# Side-chain requirements for a minibinder against a Rhizobium nucleotidyltransferase domain

A surface that mixes carboxylates with exposed hydrocarbon poses a double problem: a binder must cover the nonpolar groups while giving the neighbouring charges partners to replace the water they lose. The site considered here, on a polymerase beta nucleotidyltransferase domain-containing protein from Rhizobium, is such a surface. It combines a glutamate-rich helix, strands bearing isoleucines, a phenylalanine patch and a polar region containing aspartates.

The target sequence is: MDTIPTEGFDAAVTLTDHLDHLPDKKRRELARVLQILFFEVEQFRATKLSDREAAGKVLMVLLYGSFARGDWVEDRSSGYRSDYDLLIVVNTKSFAEEHELWEALEERLLQEQISHRIETPVIPIVHCLSDVNDQLARGRPFFTDIARDGIVLYEEPGHPLAQRLRRSAVLLEICDQH

The starting design, a helical minibinder of 75 residues, is: LTRRQRRRVGRYMLKLFSNGATLDEIEEKARALALKKFGVEEPKLDLSKEEKLLYLRKRYGALSSDQIKTLLRNN

Co-folded model of the target and the binder:
Amino acid sequence: MDTIPTEGFDAAVTLTDHLDHLPDKKRRELARVLQILFFEVEQFRATKLSDREAAGKVLMVLLYGSFARGDWVEDRSSGYRSDYDLLIVVNTKSFAEEHELWEALEERLLQEQISHRIETPVIPIVHCLSDVNDQLARGRPFFTDIARDGIVLYEEPGHPLAQRLRRSAVLLEICDQH
Amino acid sequence: LTRRQRRRVGRYMLKLFSNGATLDEIEEKARALALKKFGVEEPKLDLSKEEKLLYLRKRYGALSSDQIKTLLRNN
Repeated sequence: MDTIPTEGFDAAVTLTDHLDHLPDKKRRELARVLQILFFEVEQFRATKLSDREAAGKVLMVLLYGSFARGDWVEDRSSGYRSDYDLLIVVNTKSFAEEHELWEALEERLLQEQISHRIETPVIPIVHCLSDVNDQLARGRPFFTDIARDGIVLYEEPGHPLAQRLRRSAVLLEICDQH
Repeated sequence: LTRRQRRRVGRYMLKLFSNGATLDEIEEKARALALKKFGVEEPKLDLSKEEKLLYLRKRYGALSSDQIKTLLRNN
């Protein structure tokens, strides 16, 4: 059974209009990817006895790469196609390194592709916020490019650091008044 | 390598990429991880840079099309 929590995301937050360059199908696929992500995170947190493991949180999810820029490729003759490139920012290094969780996410996303509920492959990269901030401070191109060109798909409301990021980004929230 | 093991290597490759590793570093360290963690000697590729990137993407489920473009530009 494919159980995905939707009430906190689909009902309360509409995907930003910074995705208006994407066809409706791709916007719906990205929303489903986020729902799957949150489902897997909640399942992981709910099944762990350690307070440290239960404290893990996703702080932000950013789309970058060709789907963020609008220059993606889907070449049917060669079979070559662009991927959804996602940066998942989490609160702690230990949570970023929870291989059991991130493997479960990858397996679930693969099942979505096999069943054709998602046509475009998803390539997530997970980093904790402190590492992201350190890399930005060092001027690392991967992170500075995402800070410039990335589209925030999700930001955790109410987190002190997320509040600062929320003010500086056009976000996944119900807000046509950017 | 099993599919799950290849995916584990793939996630490591993605982390290396985001930290600025070159293609040669990614290949070298991915092969080292497979050997150390799973006891498997992955083949050393004698391929062009572009062919190598496409092989790694197919085998490990890593390196998005955008990441391939970045690695081609940097090396």

All structures and binding effects described here come from computational prediction, and none has been measured. Each round makes one replacement in the running best and compares the variant with it.

## Round 1. L14->V

Binder L14, in helix 1, rests against the target's strand residues I123 and I125. With valine in its place, predicted binding is weaker. Valine still reaches both isoleucines, so the contacts alone do not explain the loss. Its branched beta carbon may suit this helical position poorly. Leucine stays.

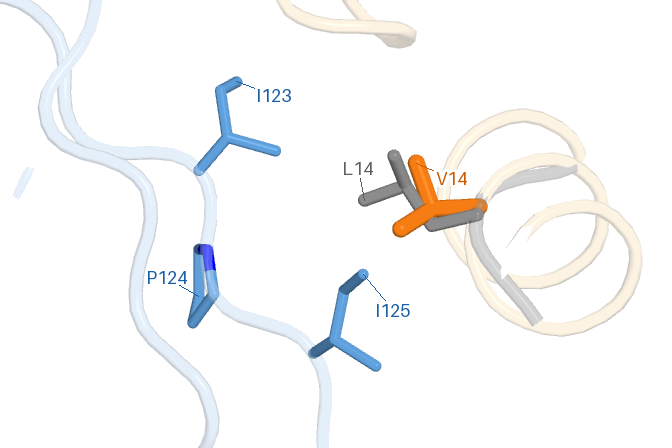
L14->V beside target I123, P124 and I125, with the old side chain in gray, the new one in orange and target residues in blue. Dashes in these pictures mark polar contacts in a single prediction; only those that persist from model to model count as bonds in the text.

## Round 2. F17->W

A turn further along helix 1, binder F17 meets target F142. Enlarging it to tryptophan is expected to hurt. The indole keeps that contact and extends to target I125, but binder Q67 loses its hydrogen bond to target Y64. The larger ring plausibly disturbs its neighbours more than the added contact repays, and F17 is retained.

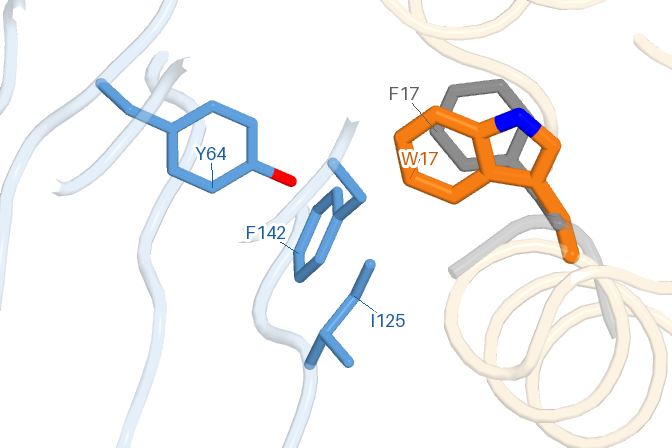
F17->W with target Y64, I125 and F142.

## Round 3. L14->S

Serine puts a small polar group where binder L14 touches target I123 and I125. Predicted binding is essentially unchanged. Serine contacts only I125, which suggests that leucine's bulk and its reach to I123 bring little net benefit. The starting design remains the running best.

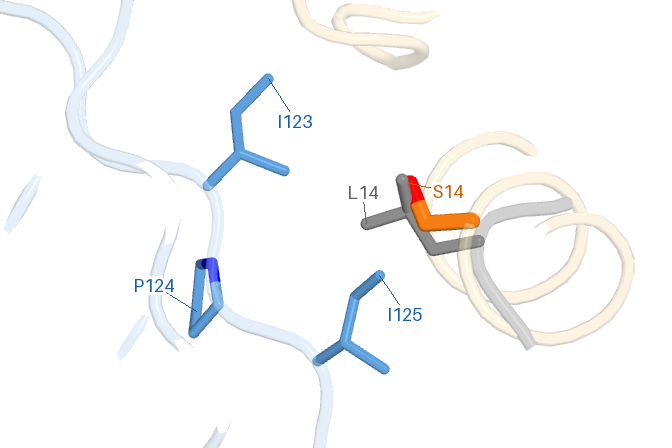
L14->S with target I123, P124 and I125.

## Round 4. D66->G

Binder D66, in helix 4, lies against target G65 and forms a salt bridge with target R69, although it also sits near the like charge of target D85. The glycine variant is expected to be a far weaker binder. Its placement on the target is too uncertain for new contacts to be described. Losing the salt bridge and loosening the helix are both plausible causes, and aspartate is kept.

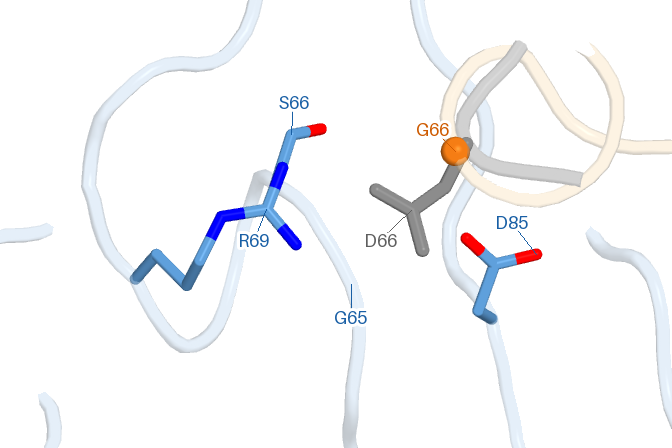
D66->G, with the variant laid onto the earlier design's pose, beside target G65, S66, R69 and D85.

## Round 5. Q67->H

The next residue of helix 4, binder Q67, hydrogen-bonds to target Y64. With histidine here, the modelled interaction gets stronger. The bond to Y64 persists, and binder S65 gains a hydrogen bond to target D83. The more rigid imidazole may help settle this segment against the target's aspartates. H67 enters the running best.

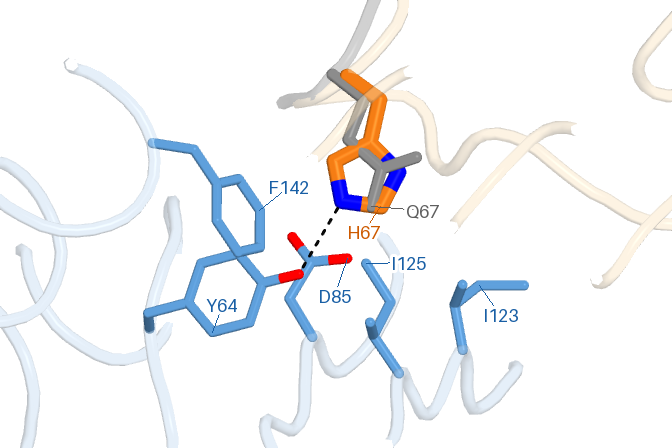
Q67->H among target Y64, D85, I123, I125 and F142.

## Round 6. D24->E

Binder D24 sits in helix 2 and has no persistent contact with the target. When it is lengthened to glutamate, predicted binding is improved. E24 likewise finds no lasting partner on the target, so the contacts offer no explanation, although glutamate's greater preference for helices could stabilise the binder's fold. E24 is carried forward with H67.

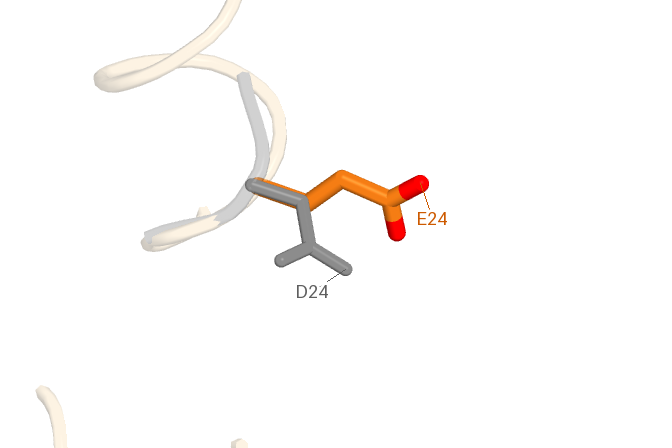
D24->E, with no target residue near enough to be drawn.

## Round 7. R8->H

In helix 1, binder R8 lies along target H99 and hydrogen-bonds to it. Exchanging it for histidine reduces predicted binding. The ring still touches H99, but the hydrogen bond disappears, probably because the shorter side chain cannot place a donor where arginine does. R8 stays.

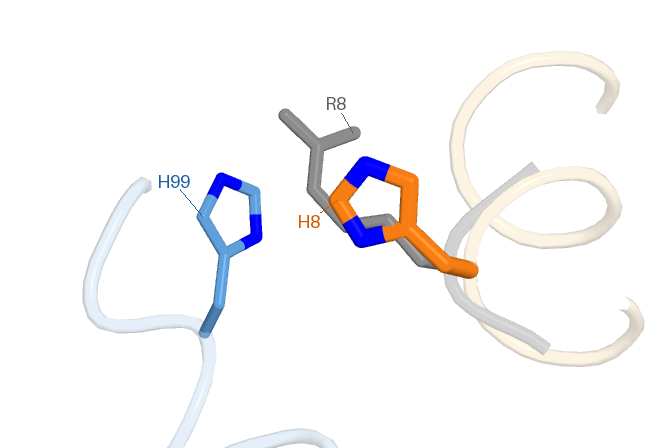
R8->H next to target H99.

## Round 8. R11->E

Binder R11, also in helix 1, leans on target E103 and E106 and forms a salt bridge with the latter. On reversing its charge with glutamate, the modelled interaction gets much weaker. E11 instead contacts target H99 and hydrogen-bonds to it. That bond seems a poor exchange for the salt bridge, particularly with another carboxylate now facing an acidic helix. The replacement is dropped.

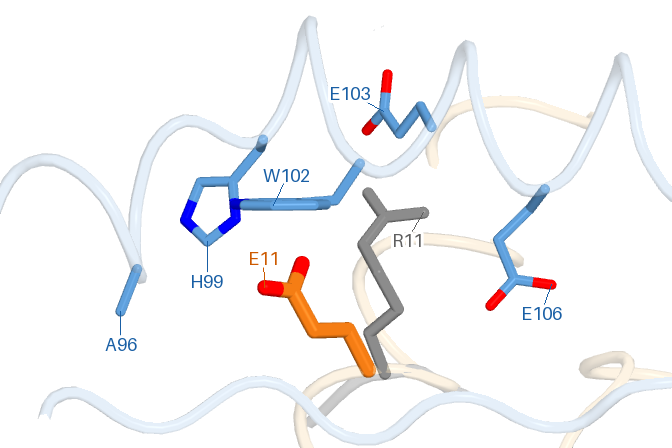
R11->E with target A96, H99, W102, E103 and E106.

## Round 9. S48->T

Binder S48 is a loop residue without sustained target contact, and threonine adds a methyl group to it. The replacement is expected to hurt. T48 also stays off the target, yet binder S18 loses its close packing with target I125 and H127. A change in the loop may shift how helix 1 is presented, though the link is indirect. Serine is retained.

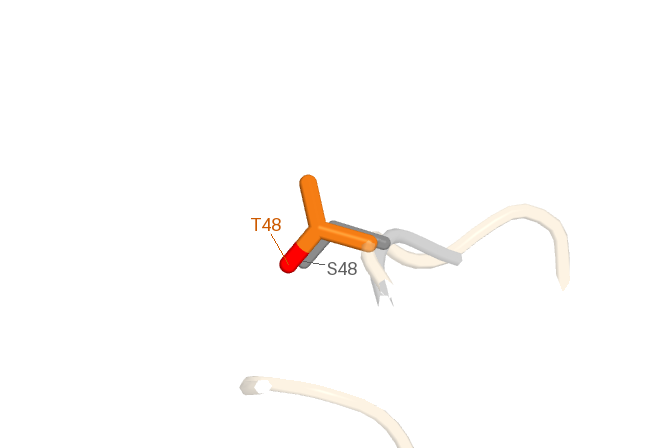
S48->T, with no target residue close enough to appear.

## Round 10. S18->I

In the running best, S18 of helix 1 nestles among target I125, H127 and F142 and hydrogen-bonds to H127. With isoleucine, predicted binding is far weaker. The new side chain touches the same residues and target F143 as well, but cannot form the hydrogen bond. Elsewhere, binder R8 loses its contacts with target H99, and binder R4 its packing against target E103, while binder R11 gains a salt bridge to E103. The extra bulk probably displaces the helix, so S18 stays.

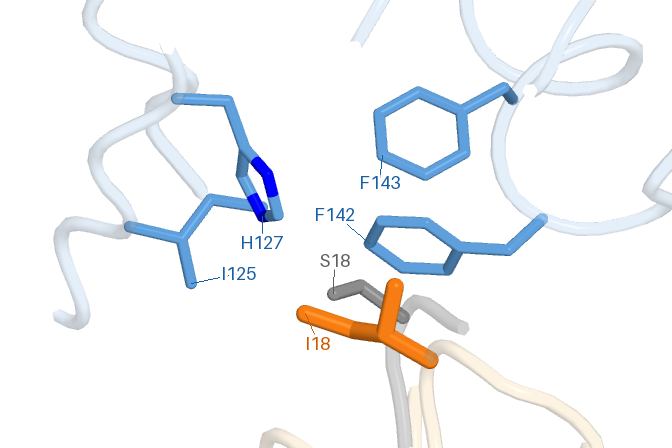
S18->I among target I125, H127, F142 and F143.

## Round 11. R11->A

Alanine removes most of the side chain with which binder R11 spans target E103 and E106 and pairs with E106. Predicted binding is greatly reduced. A11 only grazes E106. Binder R8 trades its hydrogen bond to target H99 for a salt bridge with E103, and packing is lost between binder R4 and target E103 and between binder S64 and target I123. Since alanine adds no negative charge, the loss of arginine itself appears costly. R11 is kept.

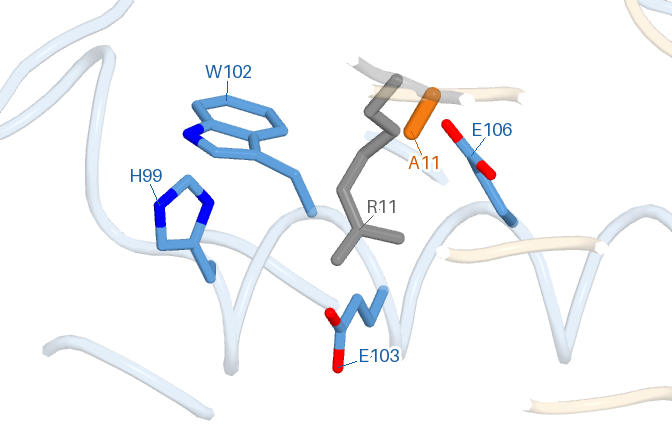
R11->A with target H99, W102, E103 and E106.

## Round 12. S64->T

Binder S64, in the loop before helix 4, fits against target D83 and I123 and hydrogen-bonds to target D85. The threonine variant is expected to be a much weaker binder. T64 touches all of these residues but loses the bond to D85, and binder S65 loses its hydrogen bonds to D83, including the one from its backbone. A new salt bridge between binder R11 and target E103 does not compensate. The added methyl likely crowds a closely fitted polar network, and serine remains.

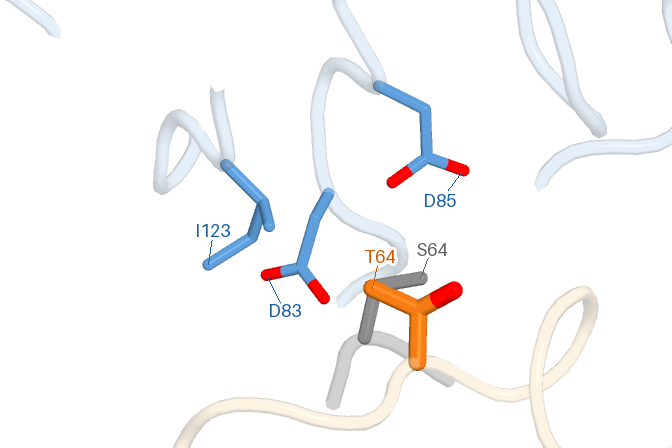
S64->T with target D83, D85 and I123.

## Round 13. L14->I

Isoleucine matches the size of binder L14, which contacts target I123 and I125, but moves the branch to the beta carbon. The modelled interaction gets far weaker. I14 touches only I125, and binder S18 loses its packing against target H127. Together with the valine and serine results, this suggests that bulk next to the backbone is the difficulty. The running best is unaltered.

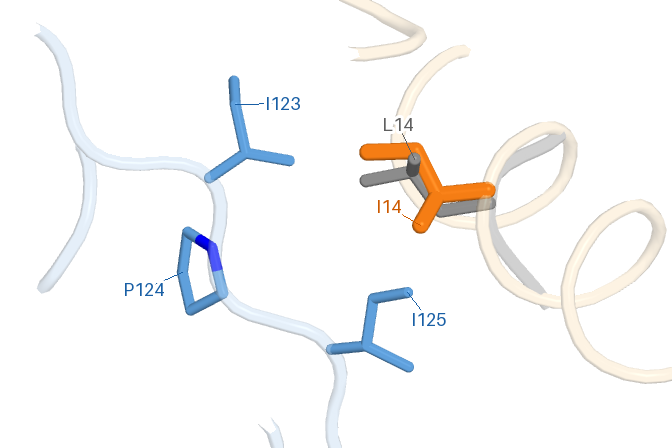
L14->I beside target I123, P124 and I125.

## Round 14. R11->H

Histidine offers a shorter, mostly neutral side chain where binder R11 covers target E103 and forms its salt bridge with target E106. This is expected to hurt considerably. H11 leaves the glutamates for target W102, while binder R7 gains contact with target E107 and binder R4 no longer lies closely against E103. Like glutamate and alanine, histidine presumably lacks the combination of reach and positive charge that serves here. Arginine stays.

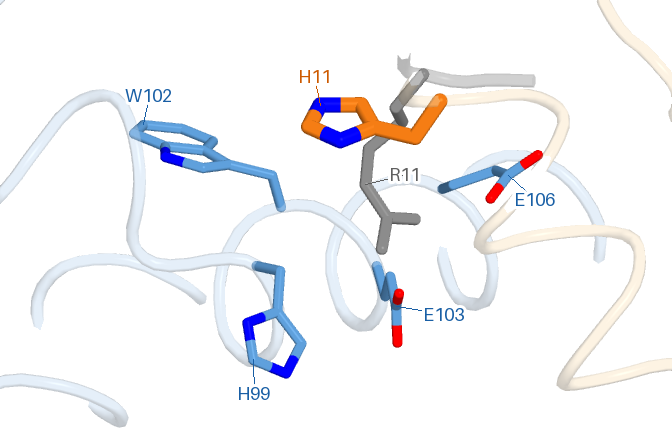
R11->H with target H99, W102, E103 and E106.

## Round 15. R3->H

Near the start of helix 1, binder R3 forms a salt bridge with target E107. With histidine, predicted binding is about the same. H3 hydrogen-bonds to the same glutamate, which may be enough at the edge of the interface, where water screens charges. The running best keeps R3.

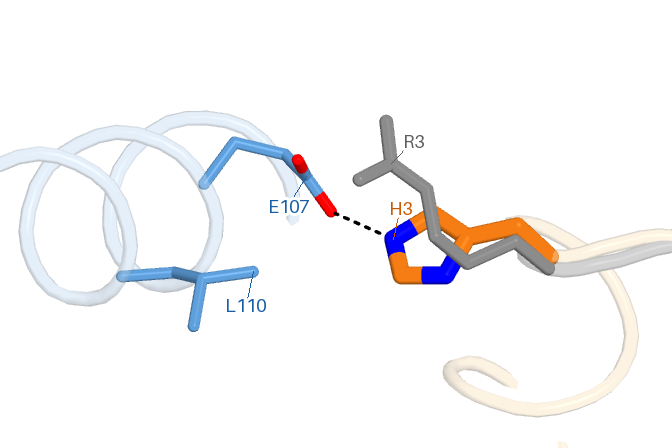
R3->H near target E107 and L110.

## Round 16. L14->N

Asparagine resembles leucine in shape but brings an amide to the place where binder L14 meets target I123 and I125. Predicted binding is stronger. N14 touches only I125 and shows no new hydrogen bond to the target, so the contacts leave the gain unexplained. A polar side chain without beta branching may suit the position, consistent with the tolerance of serine. N14 is adopted.

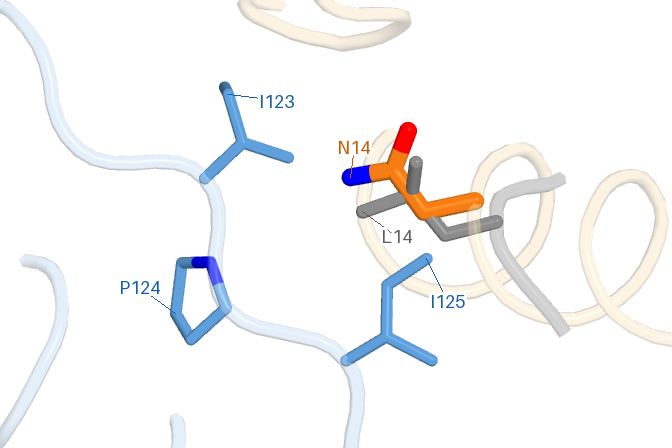
L14->N beside target I123, P124 and I125.

## The highest-ranked design

The best design of the series carries L14->N + D24->E + Q67->H. It is expected to be a far stronger binder than the starting design, and its interface is modelled with confidence.

Its sequence is: LTRRQRRRVGRYMNKLFSNGATLEEIEEKARALALKKFGVEEPKLDLSKEEKLLYLRKRYGALSSDHIKTLLRNN

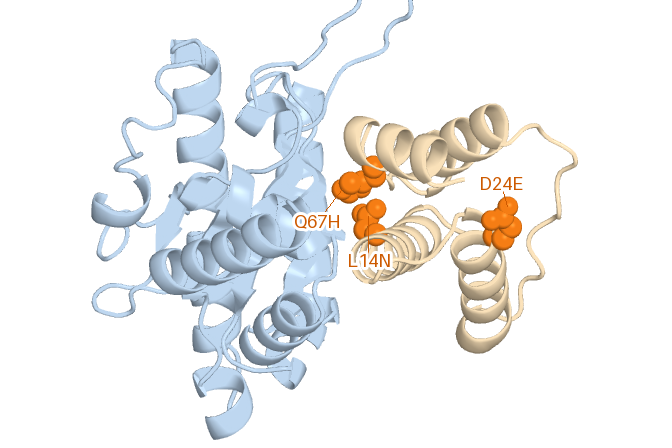
The whole final complex, with the target in pale blue, the binder in pale orange and the side chains that differ from the start as orange spheres.

## What this target wants from a binder

Against the target's acidic helix, the predictions favor long, positively charged side chains. Binder R11, paired with target E106, is the clearest case, since glutamate, alanine and histidine all greatly reduce predicted binding. Arginine is also preferred to histidine at binder position 8, where it hydrogen-bonds to target H99, whereas position 3 accepts either. Binder R4 and R7 add salt bridges to target E103 and E106 in the final model, but neither is tested by replacement.

Over the target's strands and aromatic patch, the predictions favor fit over added hydrocarbon. Binder position 14 does best with asparagine, tolerates leucine or serine, and disfavors beta-branched valine and especially isoleucine. Phenylalanine is preferred to tryptophan at position 17, opposite target F142. At position 18, a small serine that hydrogen-bonds to target H127 is strongly preferred to isoleucine.

Around binder helix 4, the predictions favor an intact polar network: S64 bonded to target D85, S65 to target D83, D66 paired with target R69, and H67 bonded to target Y64 and, in the final model, D85. Threonine at 64 and glycine at 66 are best avoided. Away from the interface, the predictions favor glutamate over aspartate at binder position 24 and serine over threonine at 48, so even conservative replacements that do not touch the target deserve attention.